An aspartate on a helix of FliS, the flagellar secretion chaperone from Desulfitobacteriaceae, was the most distinctive residue of this site. The starting nanobody gathered polar CDR2 side chains around it, while CDR1 and CDR3 covered largely hydrophobic surface nearby. Every structure and binding outcome described here was computed rather than measured.

Target sequence: MIAKQYKEAYLESTVFTSSPEKLTLLLYSHLVILIRQAQAGLEEKDLKKSHINIIKAKKLIINFENTLDQTYKIAADLLAMYEYMYRRLTEANLKKDWDILEEILSHARVLRDTWALAAKISKGQNNQLGS

Starting nanobody: QVQLQESGGGLVQAGGSLRLSCAASGRTYGLFAMGWFRQAPGKEREFVAAVNLLSGNTYYADSVKGRFTISRDNAKNTVFLQMNSLKPEDTAVYYCAGTDNFLVPHLGGGFDYWGKGTQVTVSS

Folding the sequences together gives this model.
């Protein structure tokens, strides 16, 4: 029952707002790029490049937080992840820590891939779900 | 490299209680959900319960709701499954699982790390 409600709420949020769904996936992909570019800055010993891309990533995360519909239980889980990523990015910037960026990059990739999978499910893969 | 170790399995009478533990070790910074799955002989592995390690939100399969409680000890990267009012149908190997994908525990393949399992047997 809980899993069914969770699935239904997730699908409803993605099916009825095609613009937010496609935009959200694009922005997650952009987040991945920004974090990778921050790592590239550190690898190149270009601290300005690393800093700028971390700041852009943090601003993008704030936008994700501001656009959540917090009436859904899944939104609380997403907000907690966004807040964690924001704090870790701040720490990575202060310490110039490549490994923290790698951690946050992995989380950003999970968000992107999970959202892409949810979008595929919402478009009706009926033979695998509808029996 | 996350390693998950279950403990607390065993034999218990119907109506009884059992508490499973799962300790996570290794590179645990990549975990943001942990949970329990079970597999009875001749059946597919099924979701039992999960907890989001950042939000604290818990999720349960319908078959165990109200009888099982998942919890965690944040300080020790340990997750517990308190199983009450056990039935013979709860007999299975119980697996601890962890993932960096907390959103949909039923999407299949959503959990990345698995323990070796612990046997729970509920006698009539």
């Amino acid at each position: 029952m809980i899993a069914k409600q969770y699935k239904e709420a997730y699908l409803e949020s993605t099916v009825f707002t095609s613009s937010p769904e496609k935009l959200t996936l694009l922005l997650y992909s952009h987040l991945v790029i920004l974090i990778r570019q921050a790592q590239a800055g550190l690898e190149e010993k270009d601290l300005k490049k690393s800093h700028i891309n971390i700041i852009k990533a943090k601003k993008l995360i704030i936008n994700f937080e501001n656009t959540l519909d917090q009436t859904y239980k899944i939104a609380a889980d997403l907000l907690a992840m966004y807040e964690y990523m924001y704090r870790r990015l701040t720490e990575a910037n202060l310490k110039k820590d490549w490994d923290i960026l790698e951690e946050i990059l992995s989380h950003a990739r999970v968000l992107r891939d999970t959202w892409a999978l949810a979008a595929k499910i919402s478009k009706g893969q009926n033979n695998q779900l509808g029996s | 490299q996350v390693q998950l170790q279950e403990s607390g399995g065993g034999l218990v009478q119907a109506g009884g209680s059992l508490r499973l533990s799962c300790a996570a070790s290794g590179r645990t910074y990549g975990l943001f959900a942990m949970g329990w799955f079970r597999q009875a002989p001749g059946k597919e592995r099924e979701f039992v319960a999960a907890v989001n390690l950042l939000s604290g939100n818990t999720y349960y399969a319908d078959s165990v709701k109200g009888r099982f409680t998942i919890s965690r000890d944040n300080a020790k990267n340990t997750v517990f499954l308190q199983m009450n009012s056990l039935k013979p149908e709860d007999t299975a190997v119980y697996y601890c699982a962890g993932t960096d994908n907390f959103l949909v525990p039923h999407l299949g393949g959503g959990f990345d790390y698995w323990g070796k399992g612990t046997q729970v047997t509920v006698s009539s």

Numbering ran sequentially along each chain, with no antibody scheme, making that aspartate Asp77. Each variant carried replacements in the working design, meaning the best binder up to that point.

## Variant 1: positions 52 and 101

With Asn52 to Asp in CDR2 and Asn101 to Thr in CDR3, affinity was estimated to be lower than that of the working design. The asparagines had rested against target Asp77 and Val110, respectively. The variant could not be placed reliably, but a new carboxylate beside Asp77 may have been repelled.

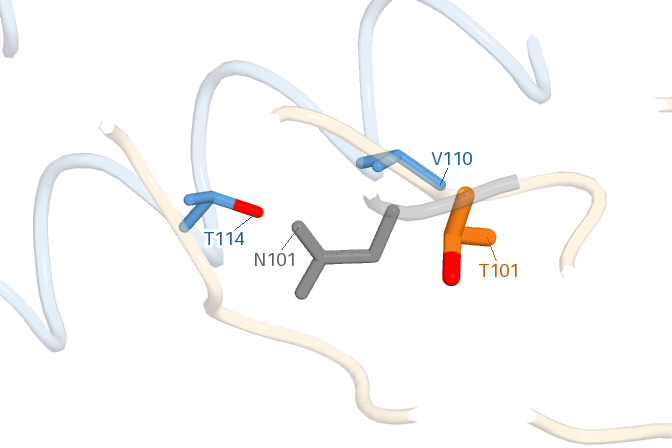
Asn101 to Thr, overlaid on the earlier pose near target Val110 and Thr114, with the old side chain gray, the new one orange and target residues blue. The close-ups each come from a single predicted structure, whose polar contacts are dashed; some don't hold up in repeat predictions, and the text doesn't count them.

## Variant 2: positions 54 and 103

Once Leu54 to Asp in CDR2 and Leu103 to Met in CDR3 were in the sequence, predicted affinity fell. Leu54 had covered target Ala80 and Met81, and Leu103 had met Ile74, Leu78 and Thr114. No dependable pose emerged, though burying a charge against nonpolar side chains was a plausible cost.

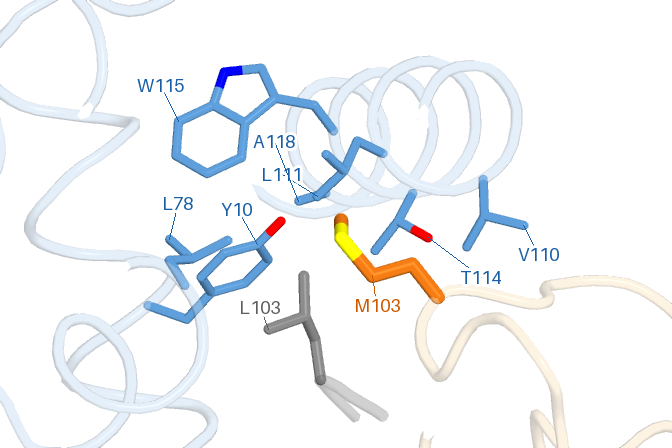
Leu103 to Met, overlaid on the earlier pose near target Leu78, Thr114 and Trp115.

## Variant 3: positions 59 and 101

Tyr59 to Ile in CDR2 and Asn101 to Gln together weakened modelled binding. Tyr59 had lain against target Lys73 and hydrogen-bonded to Asp77, while Asn101 had touched Val110. The new contacts were uncertain, but an isoleucine side chain could not have supplied that hydrogen bond.

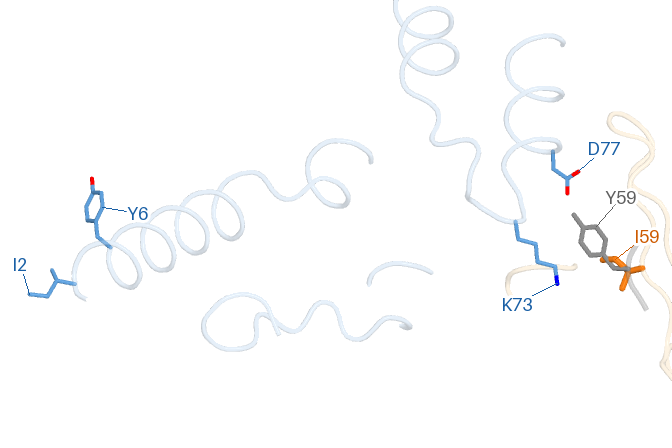
Tyr59 to Ile, with target Lys73 and Asp77.

## Variant 4: positions 29, 100 and 104

Our calculations indicated that Tyr29 to Arg in CDR1, with Asp100 to Gln and Val104 to Leu in CDR3, disfavored complex formation. Of the original residues, only Val104 had held a steady contact, with target Tyr6. Without a trustworthy pose, the contacts did not explain the loss.

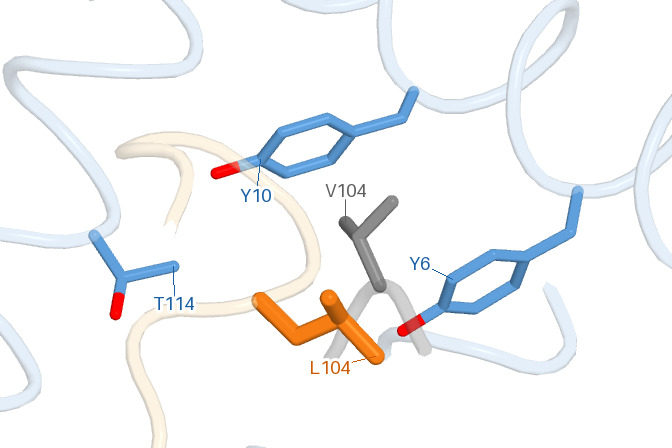
Val104 to Leu, overlaid on the earlier pose near target Tyr6, Tyr10 and Thr114.

## Variant 5: positions 52 and 104

The variant with Asn52 to Leu and Val104 to Asp had a lower estimated affinity than the working design. It removed a polar neighbor of target Asp77 and put a charge where valine had met target Tyr6. Either mismatch could have mattered, but the pose was unresolved.

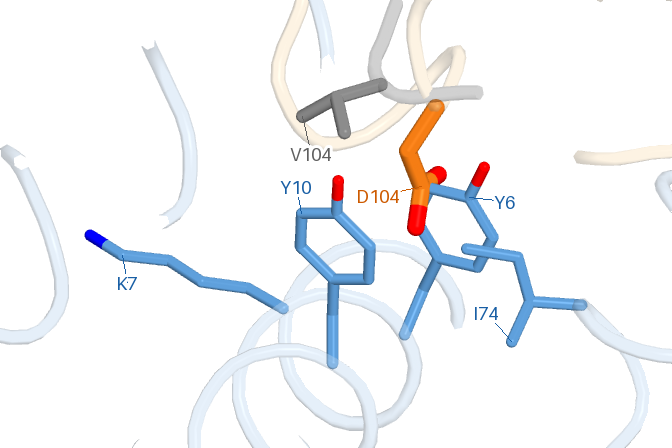
Val104 to Asp, overlaid on the earlier pose near target Tyr6, Lys7 and Ile74.

## Variant 6: positions 52 and 100

With Asn52 to Ile and Asp100 to Glu in place, affinity was predicted to drop. Binder Asp100 had lacked a steady partner, whereas Asn52 had adjoined target Asp77. No reliable pose resulted, but the pattern suggested that a neutral amide suited this carboxylate better than acidic or hydrophobic groups did.

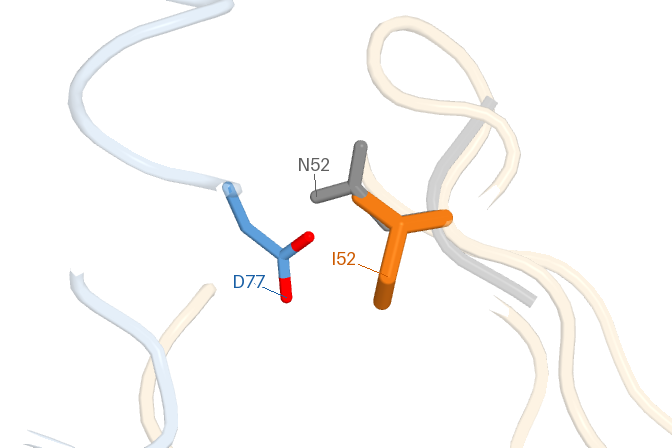
Asn52 to Ile, with target Asp77.

## Variant 7: positions 29, 32 and 106

The computed effect of Tyr29 to Glu and Phe32 to Leu in CDR1, with His106 to Gln in CDR3, was to weaken binding. Among these, only Phe32 had steadily engaged the target, at Met81 and His107. The variant's placement was uncertain, leaving the cause open, and the starting nanobody remained the working design.

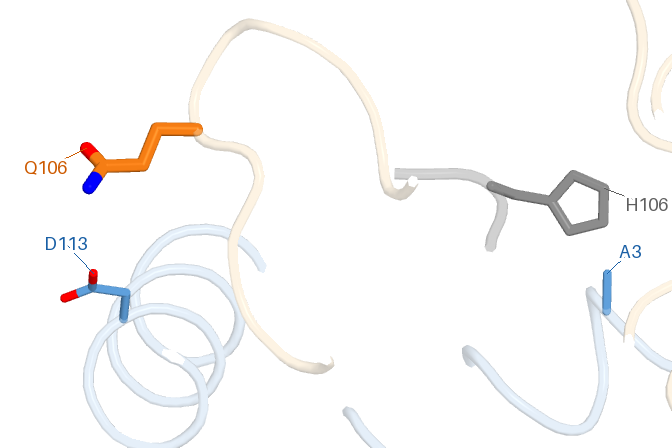
His106 to Gln, overlaid on the earlier pose near target Ala3 and Asp113.

## Variant 8: positions 100 and 106

Calculations indicated that Asp100 to Gln and His106 to Arg favored complex formation. Where histidine had found no steady partner, Arg106 formed salt bridges with target Glu8 and Glu12, and binder Leu107 gained contact with target Tyr6. Position 100 stayed unengaged. A long, positive side chain reaching acids one helical turn apart was the likeliest explanation, although neither replacement was tested alone. Both were carried forward.

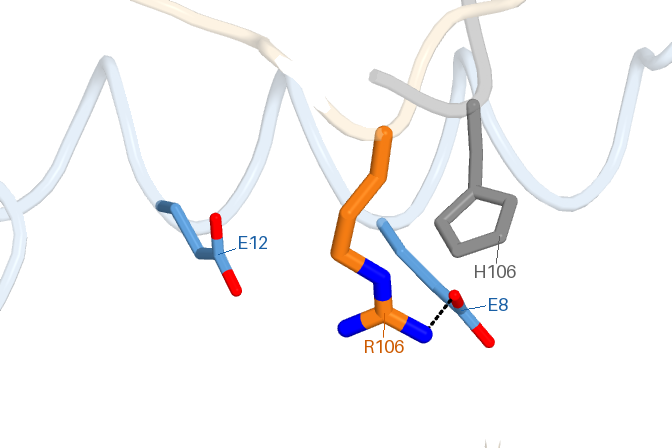
His106 to Arg, with target Glu8 and Glu12 and the old binder overlaid on the new pose.

## Variant 9: positions 32, 59 and 107

For Phe32 to Ile, Tyr59 to Trp and, in CDR3, Leu107 to Phe, estimated affinity was below that of the working design. Ile32 kept target Met81 and His107 but lost Tyr84, and Phe107 kept target Gln5 and Ala9 but lost Tyr6. Trp59 only grazed Asp77, without tyrosine's hydrogen bond or its contact with Lys73.

The binder shifted, gaining a backbone hydrogen bond between its Tyr29 and target His107, while its Asn57 and Thr58 lost their bonds to Lys73. Disruption of CDR2 may have outweighed the gain.

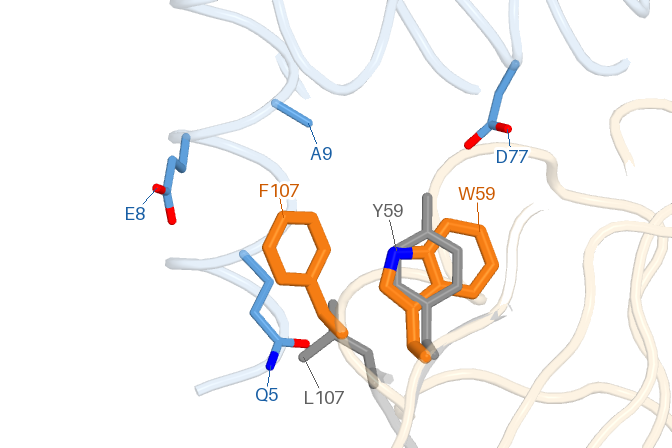
Leu107 to Phe and Tyr59 to Trp, with target Gln5, Ala9 and Asp77 and the old binder overlaid on the new pose.

## Variant 10: positions 32, 101 and 108

Once Phe32 to Val, Asn101 to Tyr and Gly108 to Ala were introduced, predicted affinity was lower. Phe32 had contacted target Met81, Tyr84 and His107, Asn101 had met Val110, and Gly108 in CDR3 had brushed Gln5. Lost packing or crowding in CDR3 was conceivable, but no credible pose was available to distinguish them.

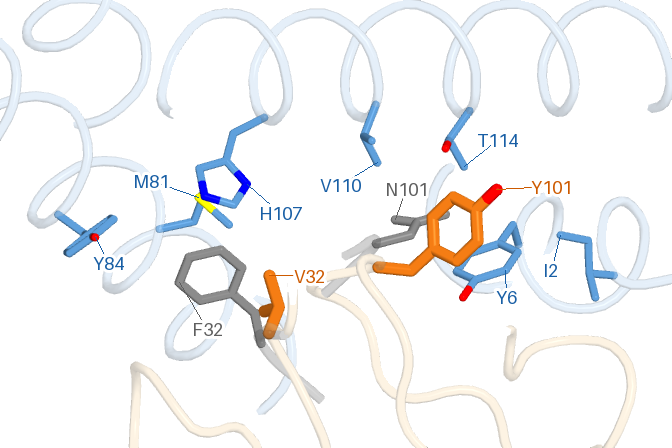
Phe32 to Val and Asn101 to Tyr, with target Met81, Tyr84, His107 and Val110.

## Variant 11: positions 59 and 103

Tyr59 to Asn with Leu103 to Met greatly weakened modelled binding. In the working design, Tyr59 had engaged target Lys73 and Asp77, and Leu103 had leaned on Thr114. The variant had no convincing placement. Asparagine may have been too short to stand in for tyrosine, and flexible methionine a poorer fit than leucine.

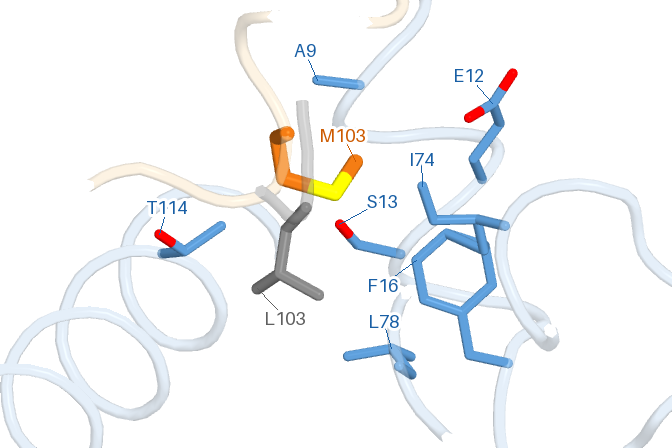
Leu103 to Met, with target Phe16, Ile74, Leu78 and Thr114.

## Variant 12: positions 52, 57 and 59

By our calculations, Asn52 to Val, Asn57 to Asp and Tyr59 to Arg strongly disfavored complex formation. These CDR2 residues had all contacted target Asp77, and Asn57 had hydrogen-bonded both to it and to the Lys73 backbone. The new arrangement was uncertain, but exchanging a hydrogen-bond donor for a negative charge beside Asp77 probably contributed.

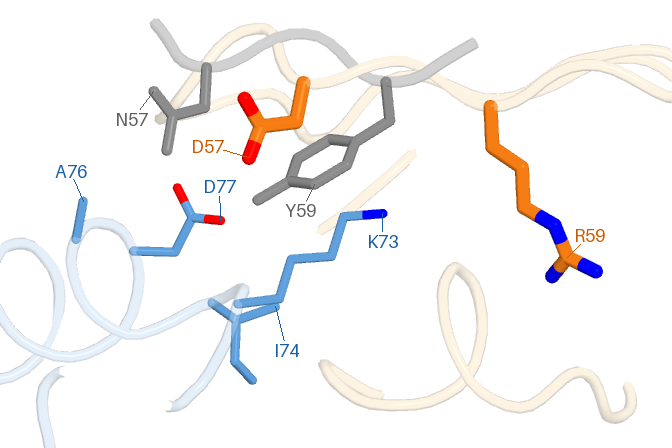
Asn57 to Asp and Tyr59 to Arg, with target Lys73 and Asp77.

## Variant 13: positions 29 and 101

With Tyr29 to Arg and Asn101 to Ser, affinity was estimated to be lower than the working design's. Tyr29 had lightly touched target Glu103, whereas Arg29 sat near target Arg88, presumably inviting repulsion. The smaller Ser101 only skimmed Val110 and Thr114, where asparagine had nestled against Val110. The pose moved, and binder Leu107 lost target Tyr6.

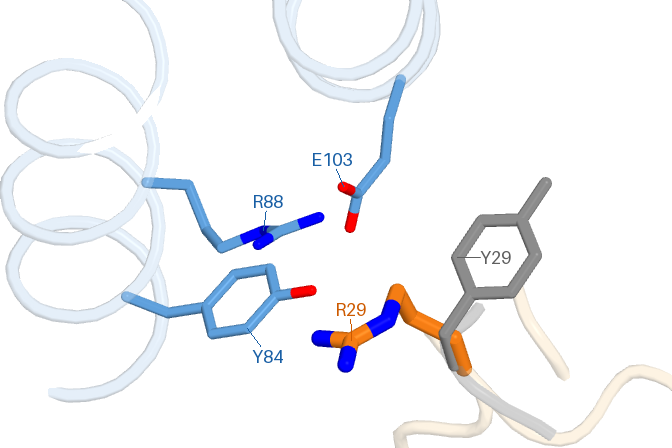
Tyr29 to Arg, with target Tyr84, Arg88 and Glu103.

## Variant 14: positions 32, 102 and 110

Once Phe32 to Ile was combined with Phe102 to Pro and Gly110 to Glu in CDR3, predicted affinity rose. Local contacts did not explain this. Phe102 had touched target Asp77, Leu78, Met81 and Leu111, but proline retained only Met81. Ile32 gave up target Tyr84, and binder position 110 still had no steady partner.

The pose shifted, however. Binder Leu54 reached Tyr84, Gln100 hydrogen-bonded to target Ser106, and binder Leu107 exchanged Tyr6 for Ile74. Proline's constrained backbone may have helped reseat the loop, though the gain belonged to the combination. All three replacements were kept.

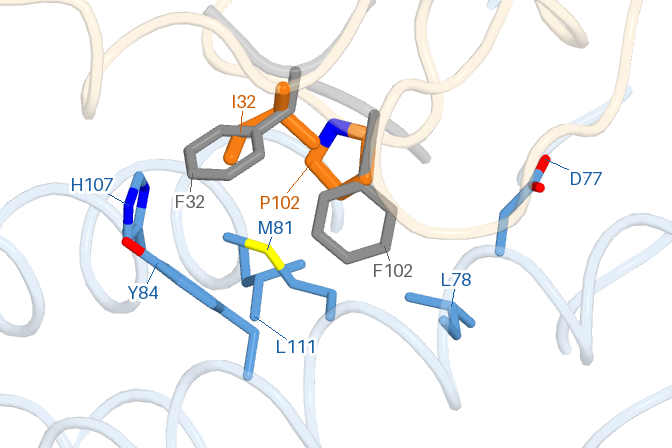
Phe102 to Pro and Phe32 to Ile, with target Leu78, Met81, Tyr84 and His107.

## Variant 15: positions 30 and 104

Gly30 to Leu in CDR1 and Val104 to Leu strengthened computed binding. Neither position had held a steady contact in the working design, and afterward only Leu30 reached the target, grazing Ser106. Elsewhere, binder Gln100 gained packing and a hydrogen bond with target His107, and binder Leu103 met target Trp115. The benefit therefore seemed indirect, perhaps arising from loop shape. Both replacements entered the working design.

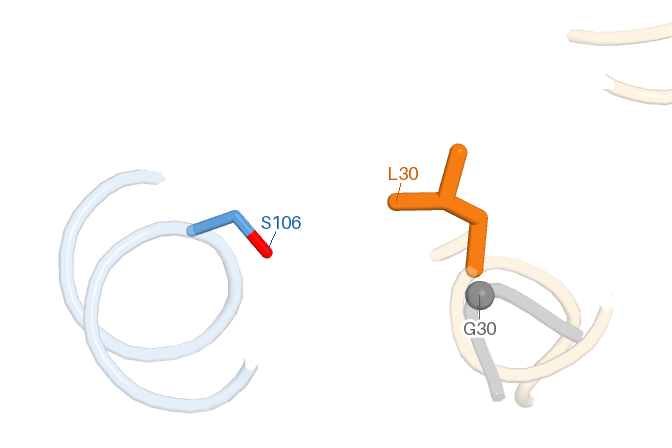
Gly30 to Leu, with target Ser106.

## Variant 16: positions 29 and 101

In this new background, Tyr29 to Arg and Asn101 to Ser were calculated to strongly disfavor complex formation. Arg29 kept tyrosine's contact with target Glu103 and added a hydrogen bond to Tyr84 and a backbone one to His107, but it pressed against positively charged Arg88. Ser101 lost asparagine's hydrogen bond to target Thr114 and scarcely reached Val110.

As the pose shifted, binder Gln100 lost its bond to His107, Leu103 left Trp115, and Arg106 left Ile74. The penalty may have exceeded that in variant 13 because there was now more to disturb.

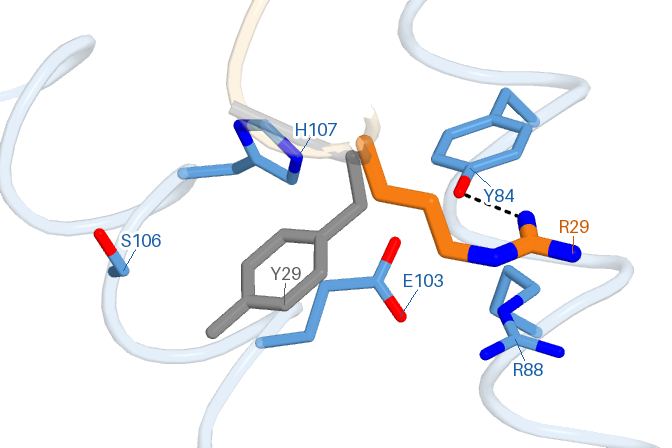
Tyr29 to Arg, with target Tyr84, Arg88, Glu103 and His107.

## What the predictions favored

Variant 15 was the best design overall, with a confidently modelled interface and far better predicted binding than the start. It carried Gly30 to Leu, Phe32 to Ile, Asp100 to Gln, Phe102 to Pro, Val104 to Leu, His106 to Arg and Gly110 to Glu.

Final sequence: QVQLQESGGGLVQAGGSLRLSCAASGRTYLLIAMGWFRQAPGKEREFVAAVNLLSGNTYYADSVKGRFTISRDNAKNTVFLQMNSLKPEDTAVYYCAGTQNPLLPRLGGEFDYWGKGTQVTVSS

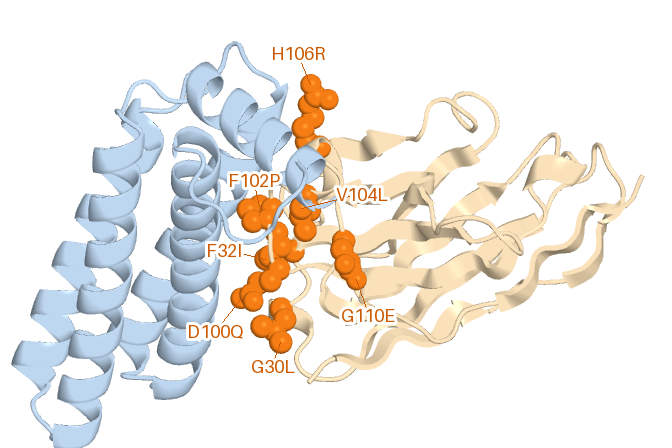
The final complex, with the target pale blue, the binder pale orange and side chains that differ from the start as orange spheres.

Because replacements always came in groups, preferences at single positions remained inferences. Around target Asp77, the predictions favored neutral polar binder residues: Asn52 alongside it, with Ser55, Asn57 and Tyr59 supplying hydrogen bonds. Hydrophobic side chains suited the adjoining surface, with binder Ile32 and Leu54 at target Met81, Leu103 at Ile74, Leu78 and Trp115, and Leu107 at Ala9 and Ile74. The binder's amides Gln100 and Asn101 suited the target helix bearing Ser106, His107, Val110 and Thr114, and a positive Arg106 complemented target Glu12.

The predictions disfavored variants that put acids beside target Asp77 or against nonpolar surface, brought arginine near target Arg88, or replaced binder Asn52, Tyr59, Asn101 or Leu103.